# Single replacements in a minibinder against a DUF2344 protein

The target is a DUF2344 domain-containing protein from the Cyanobacteriota/Melainabacteria group: MEQNYHVIKIKYSKGDEIKYISHLDLIRALERAIRRAGLPIAYSQGFNPRMLISYKTRALKVGETSDECEAEIKLLENIPLQEIKNIMNTVLPKGMEIAATDMLSC

The starting design is a 73-residue helical minibinder: PSSEVEREIRELAERDFEEKLEELLELTDDEAKKILSFAVRRAMRRVGVEIDERLVEKLAEELMRILRERKAQ

Predicted starting complex, target first:
């Protein structure tokens, strides 16, 4: 029952404009942007499906910034890395930015 | 692309548009246009055609007209 995913590593920032939001709110902002961008993200099965995302860096505290946040997202389609970066940066709130994308597996 | 292939691309992009309509209504026209252009490029890849930026612009603008009409209701 394993499905082939395109696993994309994204590096993103939490900047000064949003440094006082919680980690949970940072996560919610990223996931909202994925939905608004229309990225073909894979979802878990069940009554409460969740986006298949692995958050790879520690939770930032309220008041903390970072340019080195990382997550791995599983997409159902092969989307050019530059298009992923560009569409995410169109819909992310001020103070968040995708700095890099990389393909980890197909 | 042929008229049959163009119709298939349009149908896929329209389905994506309808699924995202509530989100699109909250965006600026510039943001929405970029999202709809992205959706048309996805549709073209799914049917197996090379990206044709003239067709991307044509279909994205068609969807923008529909979106503007929905915003006015």
């Amino acid at each position: 029952m394993e499905q082939n995913y395109h696993v994309i590593k994204i590096k993103y920032s939490k900047g000064d404009e949003i440094k006082y939001i919680s980690h949970l709110d940072l996560i919610r902002a990223l996931e909202r942007a994925i939905r608004r961008a229309g990225l073909p993200i894979a979802y878990s099965q069940g009554f409460n499906p969740r986006m298949l995302i692995s958050y790879k860096t520690r939770a930032l505290k309220v008041g903390e910034t970072s340019d080195e946040c990382e997550a791995e997202i599983k997409l159902l389609e092969n989307i050019p890395l530059q298009e992923i970066k560009n569409i995410m940066n169109t819909v992310l709130p001020k103070g968040m930015e995708i700095a890099a994308t990389d393909m980890l597996s197909c | 692309p042929s008229s049959e292939v163009e119709r298939e691309i349009r149908e896929l992009a329209e389905r994506d548009f309808e699924e995202k309509l509530e989100e699109l209504l909250e965006l600026t026209d510039d943001e929405a246009k970029k999202i709809l252009s992205f959706a048309v490029r996805r549709a073209m890849r799914r049917v197996g055609v090379e990206i044709d930026e003239r067709l991307v612009e044509k279909l994205a603008e068609e969807l923008m007209r529909i979106l503007r009409e929905r915003k006015a209701q």

The target site has a nonpolar patch (A37, L39, I79, I87, V91), basic residues (R32, R35, R36) and acidic residues (E77, E83). The binder lays helix 2 across the patch and toward the acids, while helix 1 meets the arginines.

Every structure and effect described here is computed, not measured. Each variant is made from, and compared with, the reference, meaning the best design so far.

## F38W

Does F38W raise predicted binding? It doesn't; it lowers it sharply. Binder F38, in helix 2, rests against target L39, I79 and I87. With tryptophan the binder cannot be placed reliably, which suggests that the larger ring does not fit.

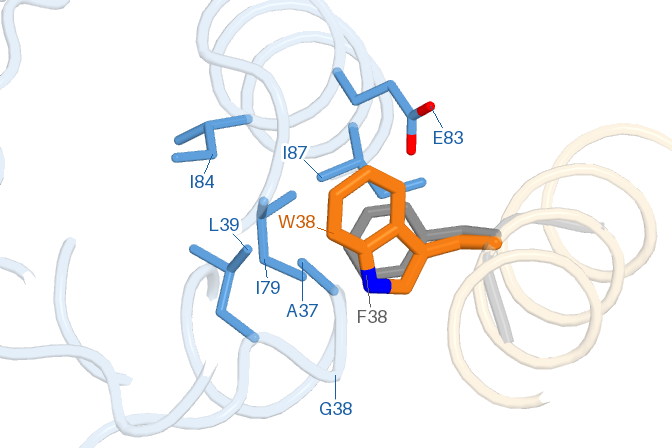
F38W overlaid on the reference pose, with the old side chain gray, the new one orange and target residues, including L39, I79 and I87, blue. In every panel, a dashed line is a polar contact in that particular model; the text counts only contacts that most of the models share.

## F38D

Is F38D tolerated without loss of predicted affinity? No, much is lost, and the binding geometry is uncertain. Aspartate removes the ring from target L39, I79 and I87, and burying a charge among them is probably costly.

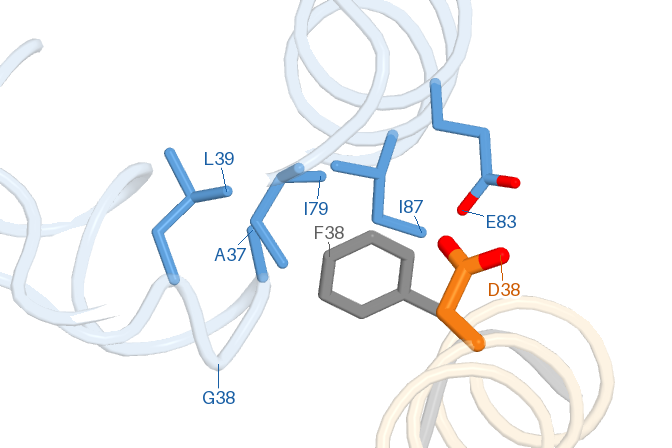
F38D overlaid on the reference pose, near target L39, I79 and I87.

## R46K

Does R46K raise, lower or preserve modelled binding? It raises it, and this variant becomes the reference. In helix 2, arginine only leans on target E77, whereas the shorter lysine also forms a salt bridge, a plausible source of the gain. Meanwhile, binder I35 moves from target V91 to A37 and I87, and binder R42 lets go of target G38 and I79.

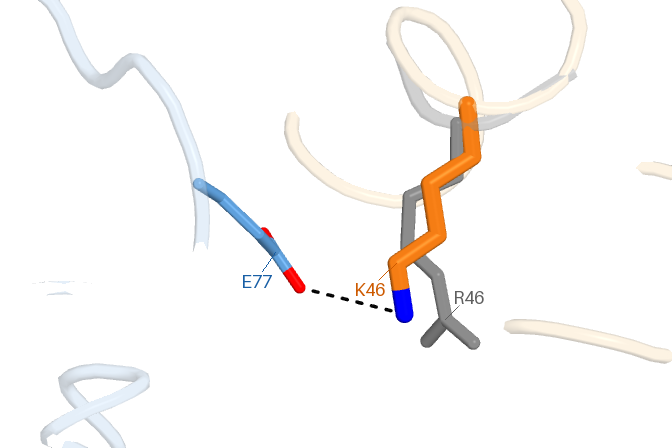
R46K beside target E77.

## K34I

Is the K34I variant better, worse or tied? It is predicted to be far worse. Both side chains touch target T90 from helix 2, so the contacts do not explain the drop.

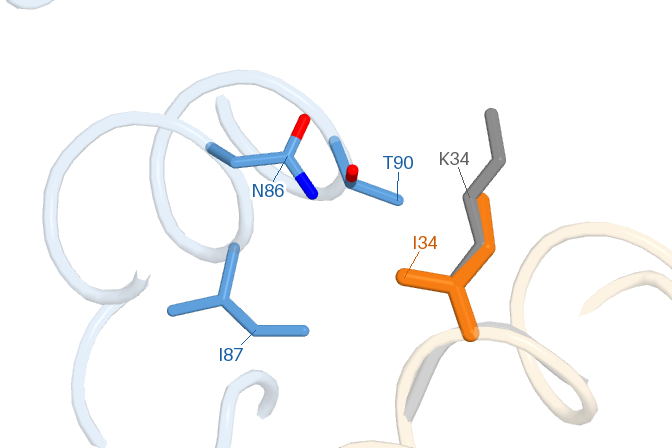
K34I with target N86, I87 and T90.

## R42I

Is R42I good or bad for predicted binding? Very bad. This helix 2 position trades its salt bridge to target E77 for nonpolar contact with target P40 and I79, apparently a poor exchange. Binder I35 also slips back to target V91, and binder R45 leaves target P80.

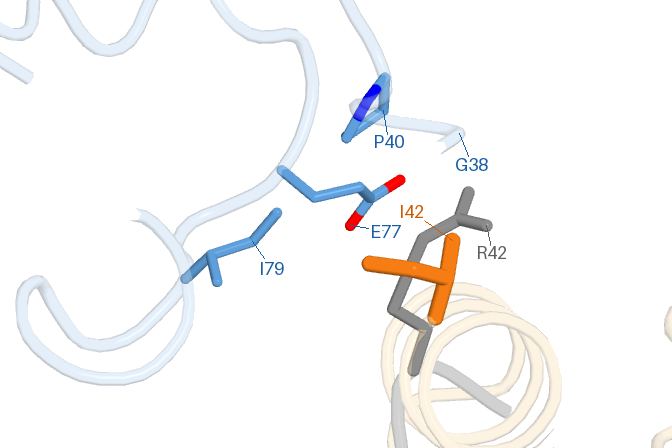
R42I with target P40, E77 and I79.

## I35Q

Does I35Q strengthen computed binding? No, it weakens it greatly. Binder I35, in helix 2, sits against target A37 and I87, while the variant has no dependable bound arrangement. A polar amide probably suits this nonpolar spot poorly.

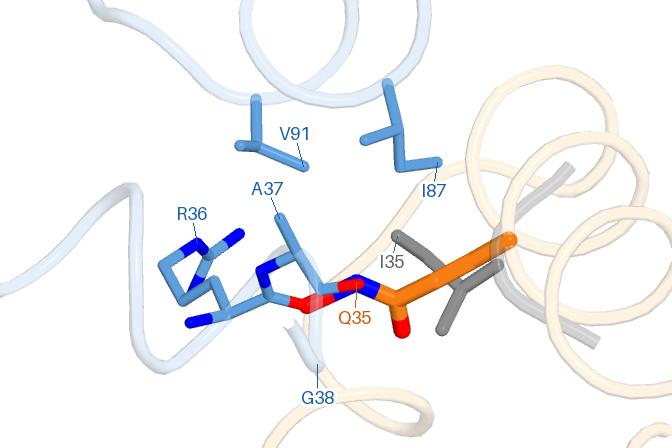
I35Q with target A37, I87 and V91.

## I66R

Can the binder take I66R without losing predicted affinity? Yes, it even gains some, and the replacement is carried forward. Neither residue at this helix 3 position keeps contact with the target. However, binder K20 in helix 1 now touches target G38 and hydrogen-bonds to its backbone, so the benefit may be indirect.

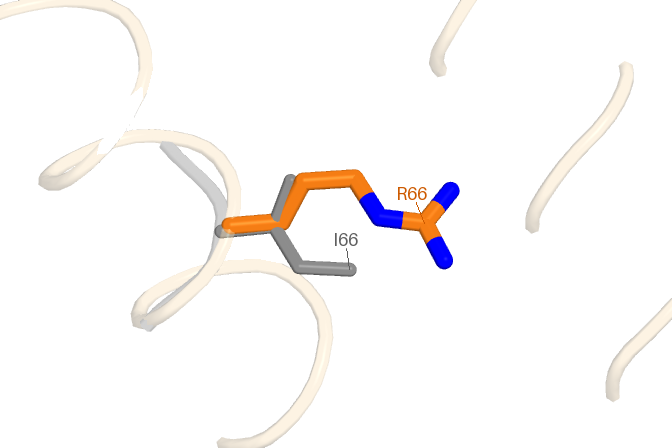
I66R, with no target residue near enough to draw.

## R42K

What does R42K do to modelled binding? It lowers it steeply. In this reference, binder R42 touches target P40 and forms a salt bridge with target E77. Lysine still touches E77 but loses the bridge, hydrogen-bonding to the target's G38 backbone instead. Binder K20 loses its hold on that glycine, and binder E31 loses a salt bridge to target R36. Positive charge alone seems insufficient here.

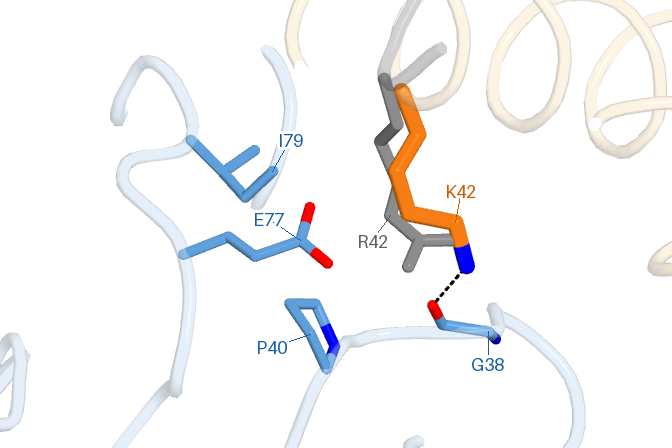
R42K with target G38, P40 and E77.

## K46H

How does K46H rank against the reference? Far worse, by prediction. Binder K46 pairs with target E77, but histidine makes no lasting contact, probably because it is shorter and mostly uncharged. The link from binder K20 to target G38 also disappears.

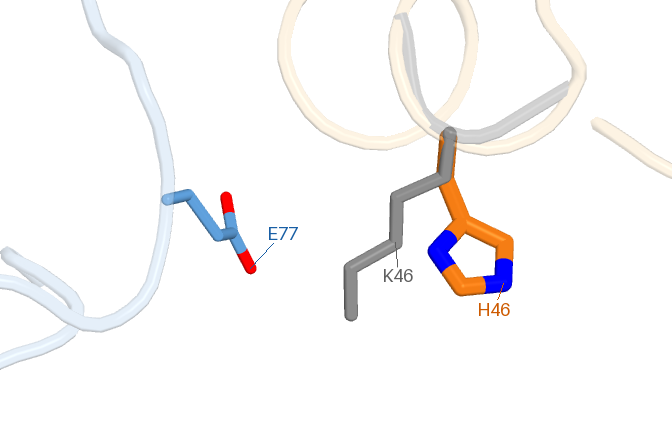
K46H beside target E77.

## F38L

Does F38L help or hurt predicted binding? It hurts, though less than tryptophan or aspartate does. Leucine keeps target I87 and picks up E83 but gives up L39 and I79. It seems to fill only part of the space the ring occupies.

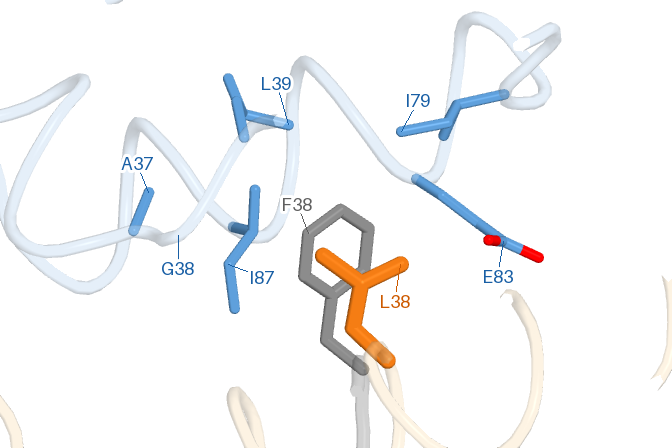
F38L with target L39, I79, E83 and I87.

## R45Q

Is R45Q expected to raise binding? No, a large fall is predicted. Binder R45, in helix 2, lies against target P80 and forms a salt bridge with target E83. Neutral glutamine cannot form that ion pair, which may be why no trustworthy complex emerges.

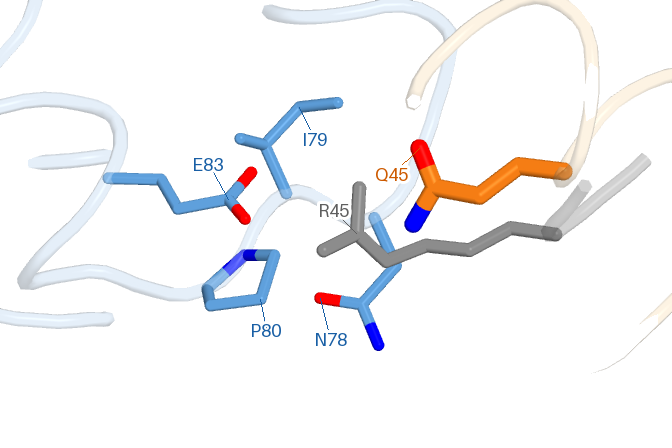
R45Q with target P80 and E83.

## I35V

Does computed affinity survive I35V? Yes, it improves, making this variant the reference. Valine, one carbon smaller, keeps the contacts with target A37 and I87. Binder loop residue L27 now reaches target R36, while binder E23 loses its salt bridge to target R35. The smaller side chain may let the binder settle differently.

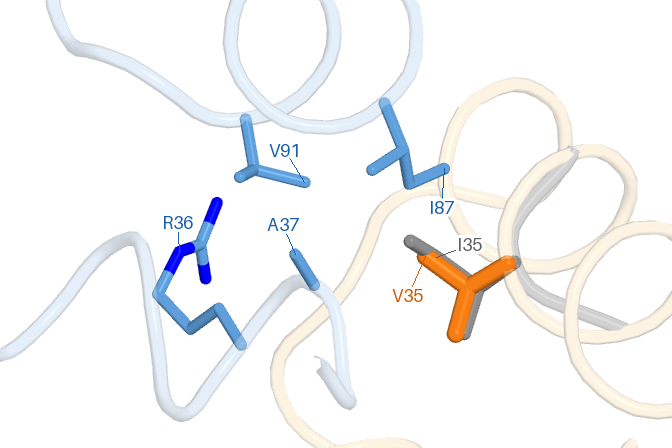
I35V with target R36, A37 and I87.

## E23W

Does predicted binding rise, fall or hold with E23W? It falls a long way. Binder E23, in helix 1, only grazes target R35 in the reference. Tryptophan makes fuller contact there, but binder V35 loses target I87, so the added bulk may disturb the seating of helix 2.

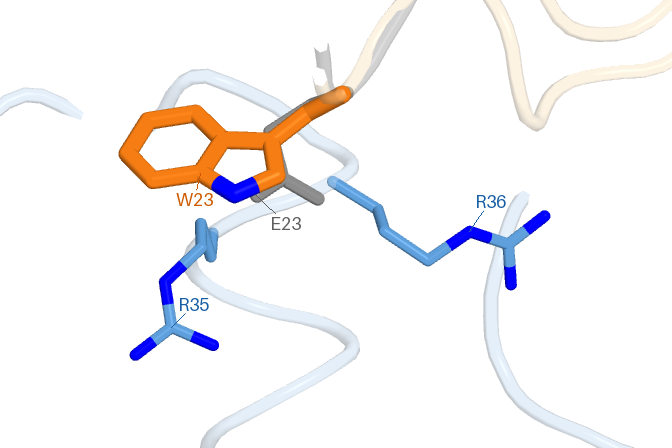
E23W with target R35 and R36.

## E26S

Does E26S come out better, worse or tied? The prediction is roughly a tie, and the reference keeps E26. This helix 1 glutamate forms a salt bridge with target R32. Serine instead makes hydrogen bonds with target R36, one involving backbone, and these may compensate.

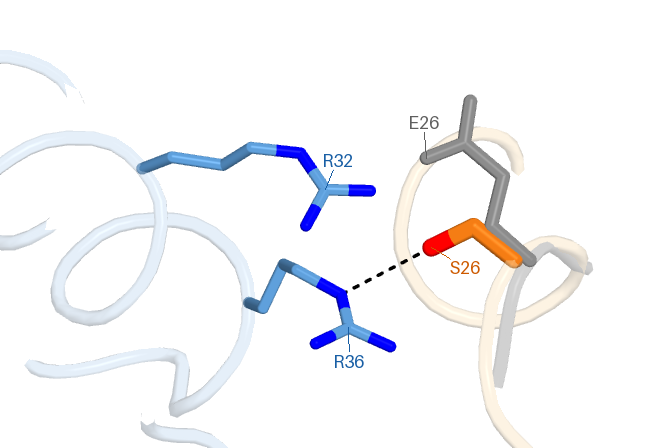
E26S with target R32 and R36.

## R45N

Is R45N good or bad for modelled binding? Bad, by a wide margin. Asparagine loses the salt bridge to target E83 and hardly reaches target P80. As with glutamine, the missing length and charge are the likely cause.

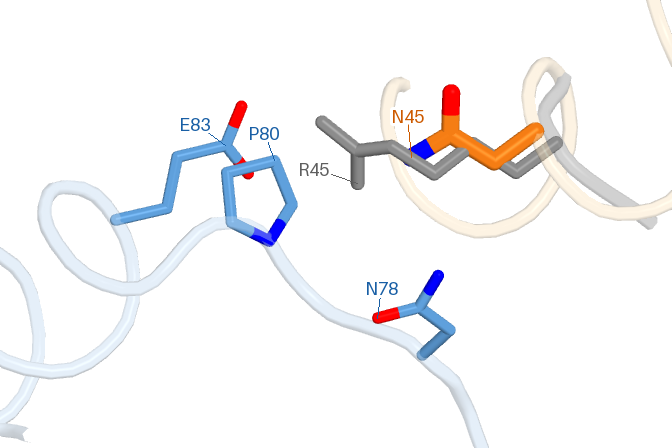
R45N with target N78, P80 and E83.

## F38Y

Does F38Y improve predicted binding? It doesn't; it reduces it severely. Tyrosine touches target E83 and I87 and loses L39 and I79. Leucine has the same partners at a smaller cost, which hints that the hydroxyl's polarity or extra length is unwelcome.

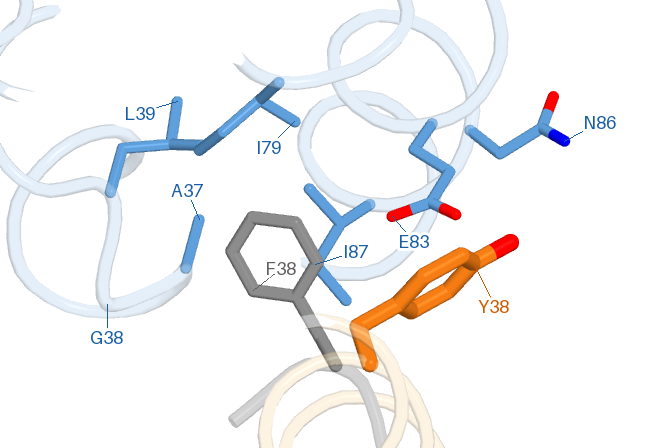
F38Y with target L39, I79, E83 and I87.

## E31Y

Is E31Y tolerated? No, predicted affinity drops heavily. Binder E31, early in helix 2, pairs with target R36 and touches target T90. The variant's placement is too uncertain to read contacts from, but lost charge and added bulk could both matter.

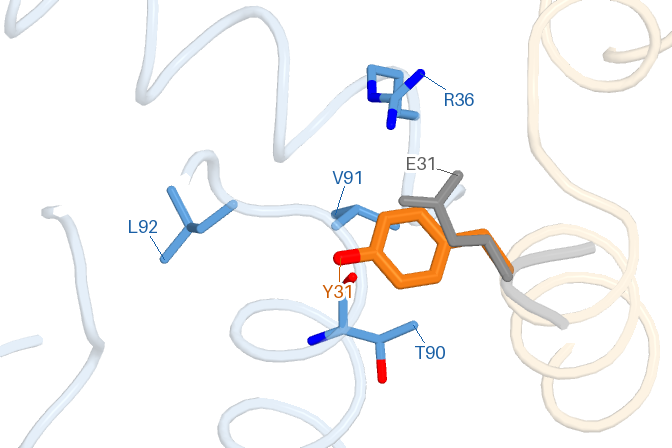
E31Y overlaid on the reference pose, near target R36, T90 and V91.

## E26K

Does E26K raise, lower or preserve computed binding? It lowers it greatly. The salt bridge to target R32 is gone, lysine finds no stable partner, and the binder adopts a different pose. Since neutral serine is tolerated, repulsion from the target's arginines is a reasonable explanation.

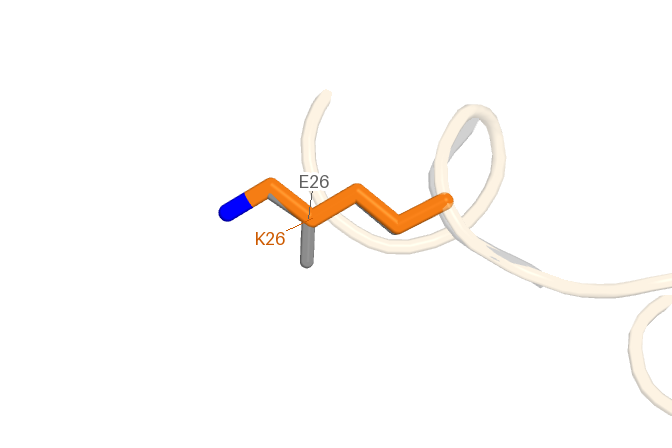
E26K with the old binder overlaid on the new pose and no target residue near enough to draw.

## K34I beside V35

With binder V35 and R66 in place, is K34I better, worse or tied? It is again predicted to be worse, though less drastically. Contact with target T90 persists and offers no explanation. Isoleucine's branching or lack of charge may suit this position poorly.

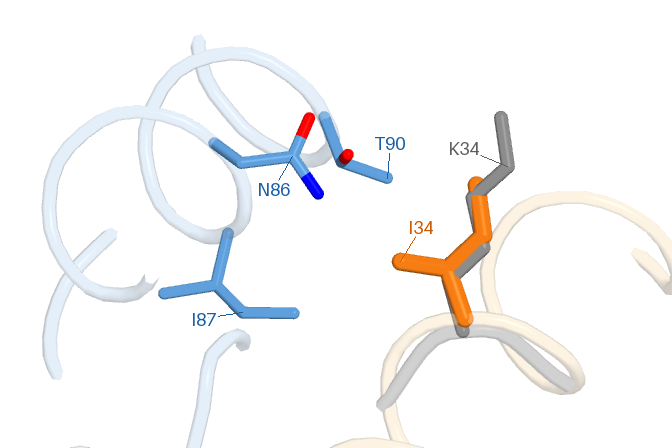
K34I with target N86, I87 and T90.

## What does this target want from a binder?

The best design carries R46K, I66R and I35V, and it ranks far above the start, with a confidently predicted interface: PSSEVEREIRELAERDFEEKLEELLELTDDEAKKVLSFAVRRAMRKVGVEIDERLVEKLAEELMRRLRERKAQ

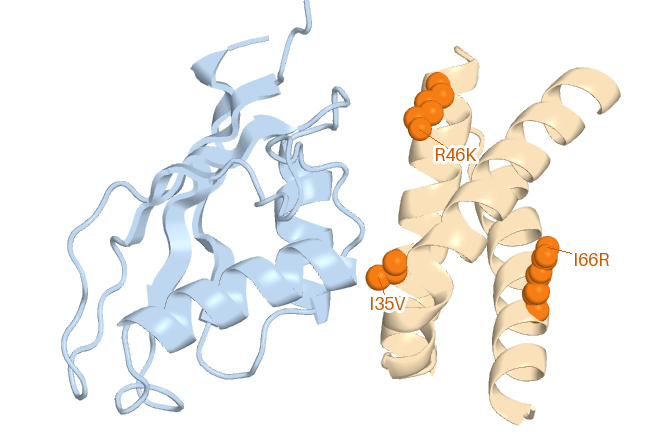
The final complex, with the target pale blue, the binder pale orange and side chains that differ from the start as orange spheres.

The predictions favor a closely fitted nonpolar center on binder helix 2. Position 38 does best with phenylalanine against target L39, I79 and I87, and position 35 with a small hydrophobic residue, valine over isoleucine, against target A37 and I87.

Around that center, they favor specific charge pairs: binder R42 and K46 with target E77, binder R45 with target E83, and binder E31 with target R36. Arginine and lysine are not interchangeable, since position 42 prefers the first and position 46 the second. Lysine also beats isoleucine at binder position 34, beside target T90. At the edge, binder position 26 accepts glutamate or serine, and binder R66 appears to help from a distance.

The models disfavor larger, smaller or more polar substitutes for binder F38, glutamine at 35, neutral residues in place of the helix 2 charge pairs, tryptophan at 23, and a positive charge at 26 facing the target's arginines.